User: The target is thioredoxin from Dysgonomonadaceae.

Target sequence: MKKNFSLFIALIIVFPIFSGNPPEKSAPAKPIELTKSEFIAKIFDYEKNPEIWKYNGDKPAIVDFYATWCGPCRVTAPILADLASEYGETIYVYKIDVDKEPELASVFGIQSIPTFIFIPRTGDPQMAMGALPKETFKKVIDDFLLQKTSLRE

Starting minibinder sequence: EVILDVDGKEIPAIIDVEFDNEDGSNTITVRVFFGDDYVELFFPEKPIVKTRIQFIEYEGILFEVVAKRYGKNDVELVIYVDGEEKLRERIQ

A model of the two together, with the target as the first chain:
């Protein structure tokens, strides 16, 4: 008689926790546009947690707040596309159009564009305003998001 | 005024922190000057992202200026060069 009450069967059932989080293959070589609902699901539910940051993602991320009329944003866009391709297995690269998502811009106090939020897997995010060179993005990714050289707190 | 040591080179910097509590705004503005150039990091009263960063190149050195707001009149400033911490100041 086979019963689920054996210690071996209980241990096997605990192992299905493996199915909880298979690694998602990074599909796109380009930044992913987010709506409010996608931002809440993938990044941070600011409606549930208005005062305390709680990241919902499984990899570090960059979020680019931009607008289509923004000249410096257009300079930054190909840089972020390159980074999305180069780091596609280790970070997410997202973008948010402030004209389509004015509530998101308001919640984060976006006063100028481009603005970038750098989100580590654990700990608090950091925000930078203004266009950045590619080498600067790579330093932030390697040192802060991926922690290859030092820990920042 | 502080002195930053970058591979034996002494770089002076001026830190200016403004706490503006007029009319309930309760904002913090951090400015860090290198010569005549500066970066500015601005914080509203209750920012969701409490850590702001800015970059400035001065005399061939790229400085990463990081400030975190802890409270109403409470901010910490850290300056990095090549990932190495050169300054840490808590200002209240």
């Amino acid at each position: 008689m086979k019963k689920n009450f054996s210690l071996f069967i209980a241990l096997i059932i605990v192992f299905p926790i493996f199915s909880g989080n298979p690694p998602e293959k990074s599909a796109p070589a380009k930044p992913i546009e987010l709506t409010k609902s996608e931002f809440i699901a993938k990044i941070f539910d600011y409606e549930k947690n208005p005062e305390i940051w709680k990241y919902n993602g499984d990899k570090p991320a960059i979020v680019d707040f931009y607008a289509t009329w923004c000249g410096p944003c257009r300079v930054t866009a190909p840089i972020l596309a390159d980074l999305a391709s180069e780091y596609g297995e280790t970070i997410y690269v997202y973008k948010i159009d402030v004209d389509k998502e004015p509530e998101l811009a308001s919640v984060f106090g976006i006063q100028s564009i481009p603005t970038f939020i750098f989100i580590p897997r654990t700990g608090d995010p950091q925000m930078a305003m203004g266009a950045l060179p590619k080498e600067t993005f790579k330093k932030v990714i390697d040192d802060f998001l991926l922690q290859k050289t030092s820990l920042r707190e | 005024e502080v002195i930053l040591d970058v591979d034996g080179k002494e770089i002076p910097a001026i830190i200016d922190v403004e706490f503006d509590n007029e009319d309930g705004s309760n904002t913090i503005t951090v400015r860090v000057f290198f010569g005549d150039d500066y970066v500015e990091l601005f914080f509203p009263e209750k920012p969701i992202v409490k850590t702001r960063i800015q970059f400035i190149e001065y005399e061939g050195i790229l400085f990463e200026v990081v400030a975190k707001r802890y409270g109403k009149n409470d901010v910490e400033l850290v300056i990095y060069v090549d990932g190495e911490e050169k300054l840490r100041e808590r200002i209240q």

Reply: All structures and binding outcomes here are predicted from models of the binder with its target, not measured.

User: The binder's loop residue Val49 rests against target Phe108, Ile117, Pro125, Gln126 and Met127. What does Val49Phe do?

Reply: It underperforms the starting sequence in silico, so Val49 stays. The ring reaches target Trp53 but loses Gln126, and binder Ile48 loses target Val107. The extra bulk probably disturbs how the loop sits.

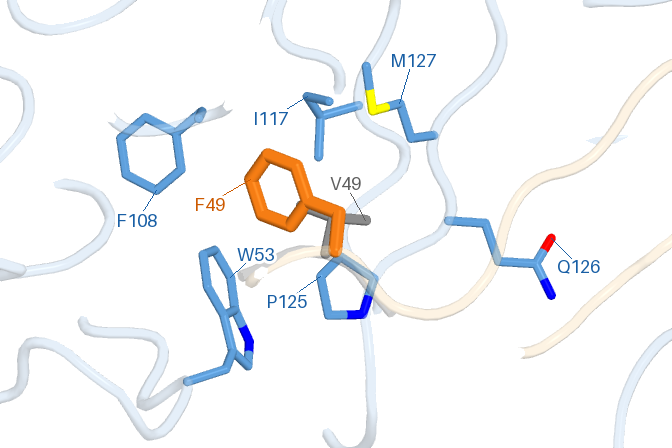
Val49Phe near target Trp53, Phe108, Ile117 and Pro125 to Met127, with the old side chain gray, the new one orange and target residues blue. Dashes in these pictures mark polar contacts in a single prediction; the discussion ignores those that don't recur across predictions.

User: Binder Phe42, on strand 4, lies against target Gln111. What about Phe42Tyr?

Reply: This variant matches the parent sequence in silico and is not kept. Tyrosine also meets Gln111, and its hydroxyl appears to add nothing.

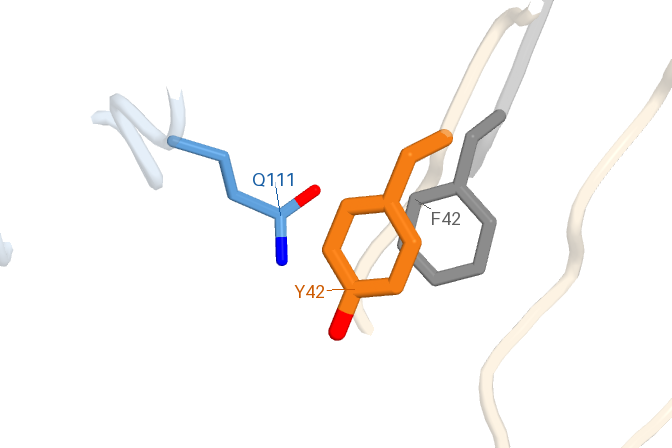
Phe42Tyr beside target Gln111.

User: On strand 5, binder Phe55 contacts target Leu132, Thr136 and Val140. How does Phe55Arg fare?

Reply: It performs about the same in silico, and Phe55 remains. Arginine loses Val140 but keeps Leu132 and Thr136, so its long hydrocarbon stem may substitute for the ring.

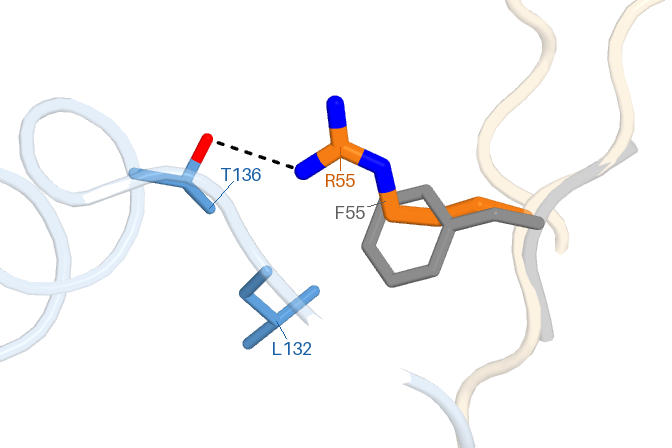
Phe55Arg with target Leu132 and Thr136, the old binder superimposed on the new pose.

User: Binder Glu40, on strand 4, has no consistent contact with the target. And Glu40Asn?

Reply: The variant outperforms the parent sequence in silico and replaces it. Asn40 only grazes target Met129, too little to explain the gain. Removing a negative charge may contribute.

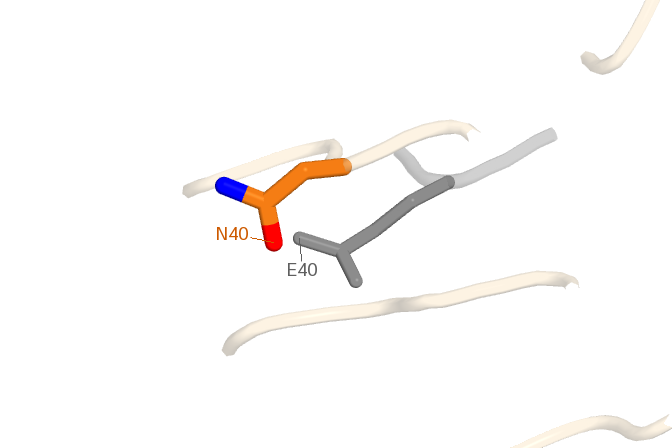
Glu40Asn, with no target residue near enough to draw.

User: Binder Leu62, on strand 6, brushes target Thr136. What happens with Leu62Gln?

Reply: Little changes in silico, so Leu62 stays. Glutamine lightly contacts target Pro133 and Thr136. This position seems peripheral enough to accept either a hydrophobic or a polar side chain.

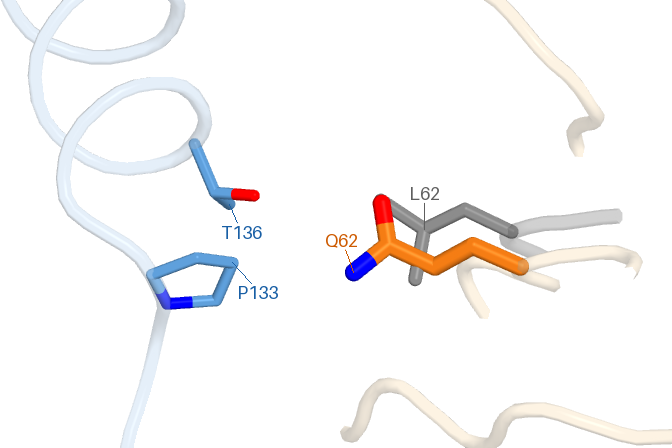
Leu62Gln near target Pro133 and Thr136.

User: On the same strand, binder Glu64 forms a salt bridge with target Arg152. How does Glu64Asp compare?

Reply: It underperforms in silico and is dropped. Aspartate makes no lasting target contact. It has the same charge but is one carbon shorter, probably too short to hold the bridge.

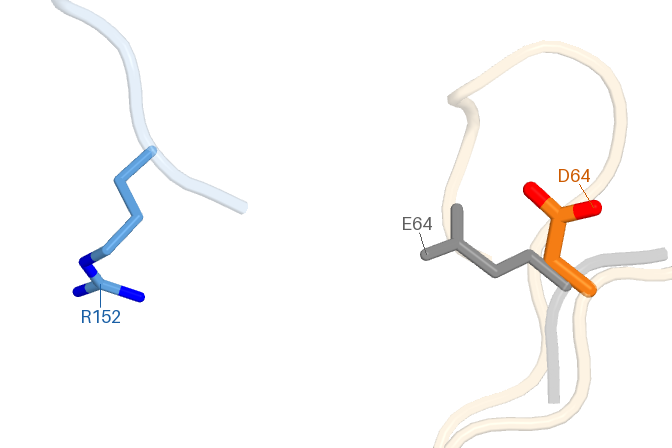
Glu64Asp with target Arg152.

User: Binder Gln54, on strand 5, just reaches target Met129. What does Gln54Met bring?

Reply: The variant is level with the parent sequence in silico and is not adopted. Methionine sits more fully against Met129, a reasonable hydrophobic pairing, but the contacts don't explain why no benefit follows.

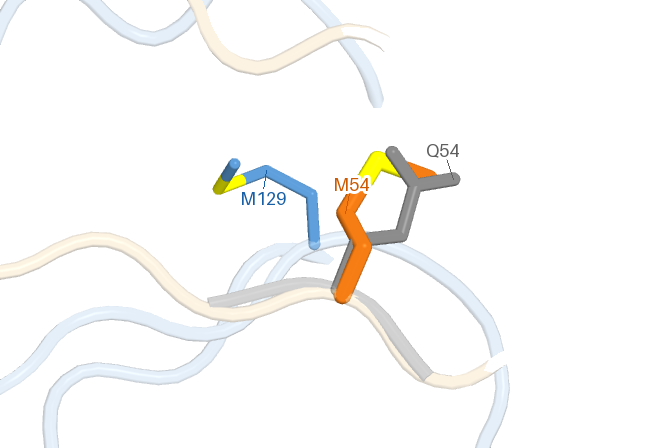
Gln54Met beside target Met129.

User: Binder Asn40 grazes target Met129. What about Asn40Thr?

Reply: Threonine underperforms asparagine in silico, so Asn40 is retained. It grazes Met129 too, leaving the difference unexplained by contacts. Since both residues are neutral, charge alone cannot account for the preference here.

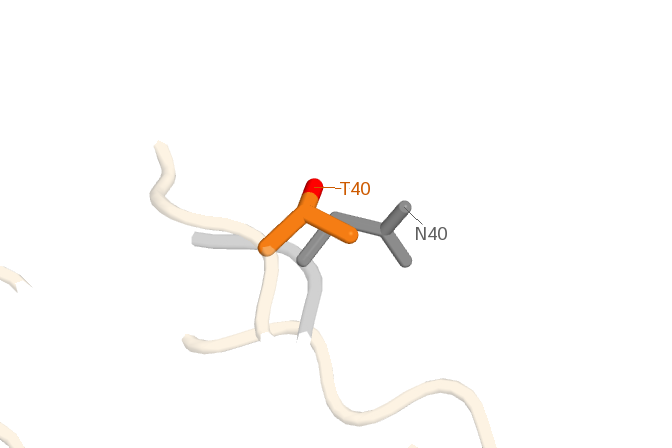
Asn40Thr, with no target residue within drawing range.

User: In the parent sequence, binder Phe55 lies against target Leu132 and Thr136. How does Phe55Glu do?

Reply: This swap underperforms in silico and is discarded. Glutamate only skims target Leu132, Pro133 and Thr136. Given that arginine is tolerated, the likely problem is a shorter, acidic side chain that covers this partly hydrophobic patch poorly.

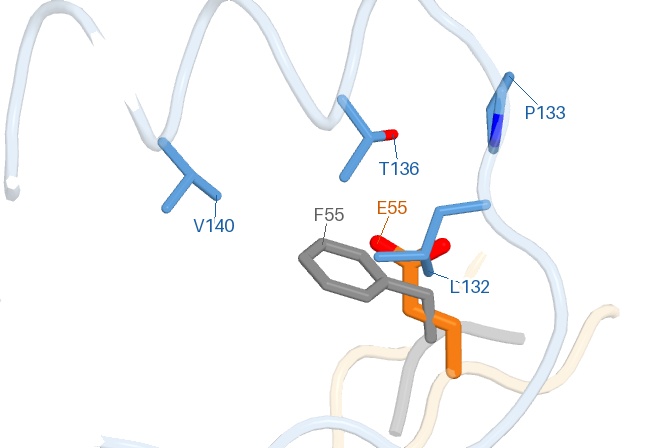
Phe55Glu with target Leu132, Pro133, Thr136 and Val140.

User: Binder Glu64 pairs with target Arg152. What is the effect of Glu64Ala?

Reply: It underperforms by a wide margin in silico, and Glu64 stays. Alanine makes no stable target contact, and binder Tyr80 also loses its contact with Arg152. The glutamate may hold that arginine where the tyrosine can lie against it.

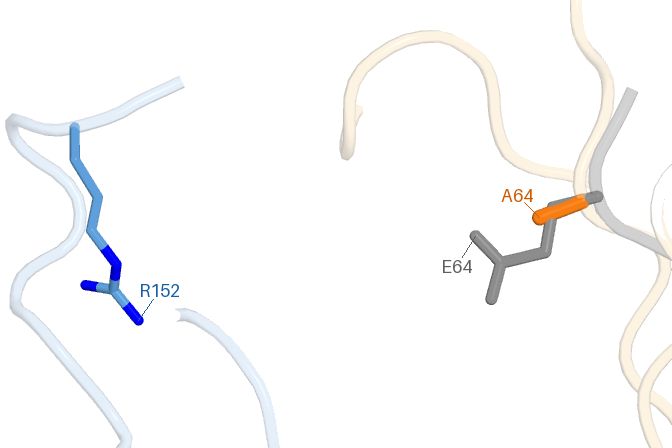
Glu64Ala with target Arg152.

User: Binder Glu76, on strand 7, has no regular partner on the target. What does Glu76Arg do?

Reply: In silico it ties with the parent sequence, which is unchanged. Arg76 does form a salt bridge with target Glu153. That is the last residue of the target chain and may be too mobile or exposed for the pairing to matter.

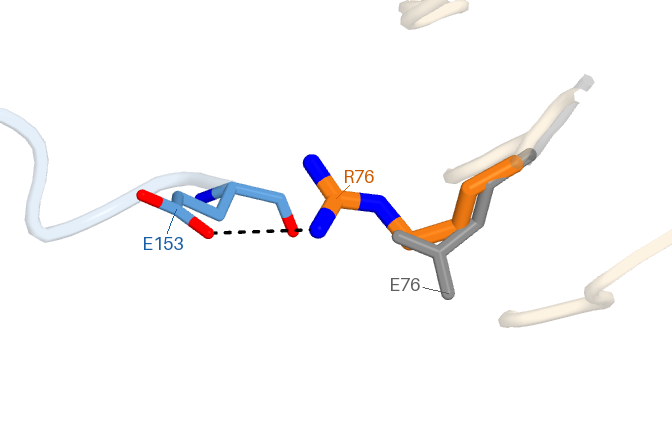
Glu76Arg with target Glu153.

User: What if binder Glu64, the partner of target Arg152, is swapped as Glu64Met?

Reply: The variant underperforms in silico and is set aside. Methionine finds no persistent target contact, and binder Tyr80 again loses Arg152. Aspartate offers charge without length, methionine length without charge, and alanine, the poorest, neither. The site appears to need both.

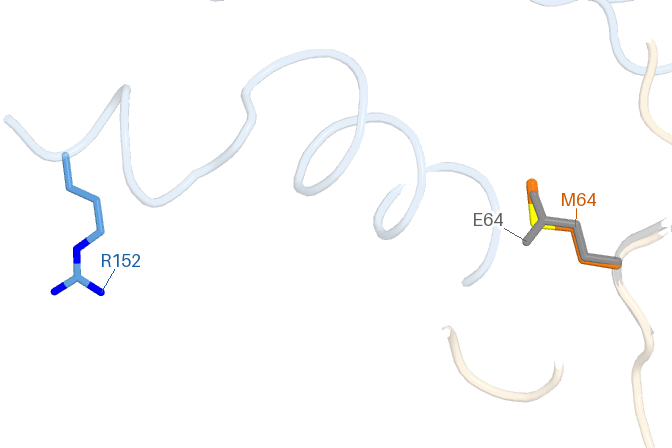
Glu64Met with target Arg152.

User: Binder Ile53, on strand 5, contacts target Gln126 and Ala128, while its backbone hydrogen-bonds to the backbones of target Met127 and Met129. How does Ile53Gln fare?

Reply: It underperforms the parent sequence in silico, so Ile53 remains. The backbone bonds and the Ala128 contact survive, but the Gln126 contact goes. A branched, hydrophobic side chain probably fits this strand pairing better than a flexible, polar one.

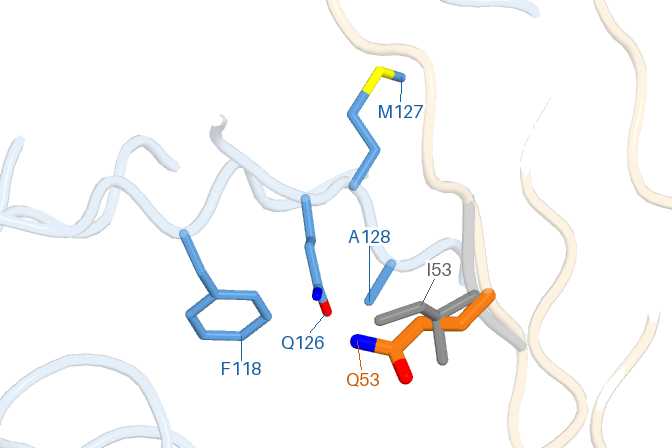
Ile53Gln with target Phe118, Gln126, Met127 and Ala128.

User: The binder's loop residue Ile48 touches target Phe44, Trp53, Val107 and Phe108. What about Ile48Tyr?

Reply: This variant outperforms in silico and becomes the parent sequence. Tyrosine keeps target Phe44, Val107 and Phe108, gives up Trp53, adds Tyr46 and Pro50, and hydrogen-bonds to the Pro50 backbone. Binder Phe42 and Pro44 also gain contact with target Gly109, and binder Arg52 hydrogen-bonds to the backbone of target Phe108. The ring likely suits this aromatic patch, with its hydroxyl anchoring it and helping nearby residues settle.

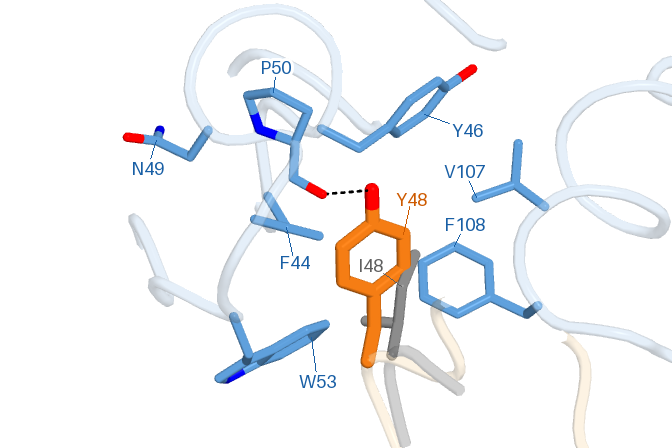
Ile48Tyr among target Phe44, Tyr46, Asn49, Pro50, Trp53, Val107 and Phe108.

User: In the same loop, binder Lys46 forms a salt bridge with target Glu51. What does Lys46Val do?

Reply: It underperforms heavily in silico, and Lys46 stays. Valine loses the bridge and lies against target Phe108 instead. Binder Leu41 loses target Met129, binder Phe42 loses target Gly109, and binder Arg52 loses its hydrogen bond to target Phe108. There are gains too: binder Tyr48 reaches target Trp53, binder Gln54 hydrogen-bonds to the target Met129 backbone, and binder Phe55 reaches target Val140. These evidently don't compensate, suggesting that the bridge helps position the loop and its neighbors.

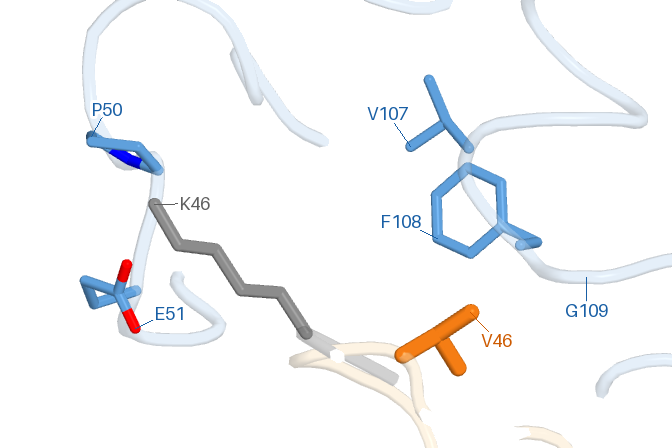
Lys46Val with target Pro50, Glu51, Val107, Phe108 and Gly109.

User: Which design comes out best overall?

Reply: The one carrying Glu40Asn+Ile48Tyr. It far outperforms the starting sequence in silico, and its interface is predicted with confidence.

Final sequence: EVILDVDGKEIPAIIDVEFDNEDGSNTITVRVFFGDDYVNLFFPEKPYVKTRIQFIEYEGILFEVVAKRYGKNDVELVIYVDGEEKLRERIQ

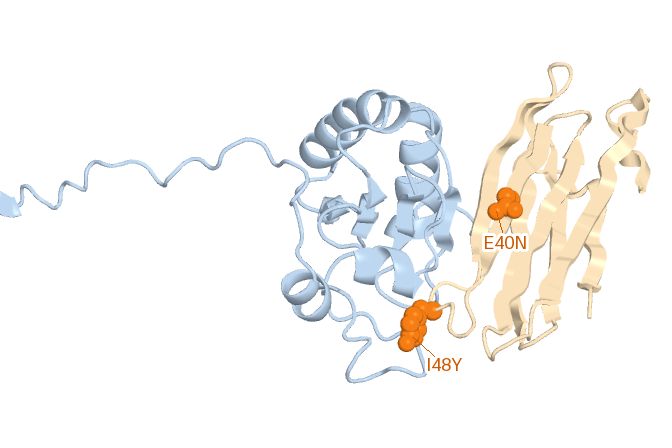
The final complex, with the target pale blue, the binder pale orange and the side chains that differ from the start as orange spheres.

User: What does this target want from a binder?

Reply: The predictions favor a binder strand, Thr51 to Phe55, that pairs through its backbone with target Met127 and Met129, with a branched hydrophobe like isoleucine at binder position 53. In the preceding loop they favor tyrosine at 48, against the target's Phe44, Tyr46, Pro50 and Phe108, and a compact valine at 49. They also favor long, charged side chains for the salt bridges: binder Lys46 to target Glu51, and binder Glu64 to target Arg152, with binder Tyr80 alongside.

Elsewhere on the binder, asparagine is preferred at 40 for unclear reasons, position 55 accepts phenylalanine or arginine, and the swaps tried at 42, 54, 62 and 76 make little difference. The predictions argue against a bulky ring at 49, glutamine at 53, glutamate at 55, shortening Glu64, and removing the charge at 46 or 64. An added contact or salt bridge does not by itself improve predicted binding.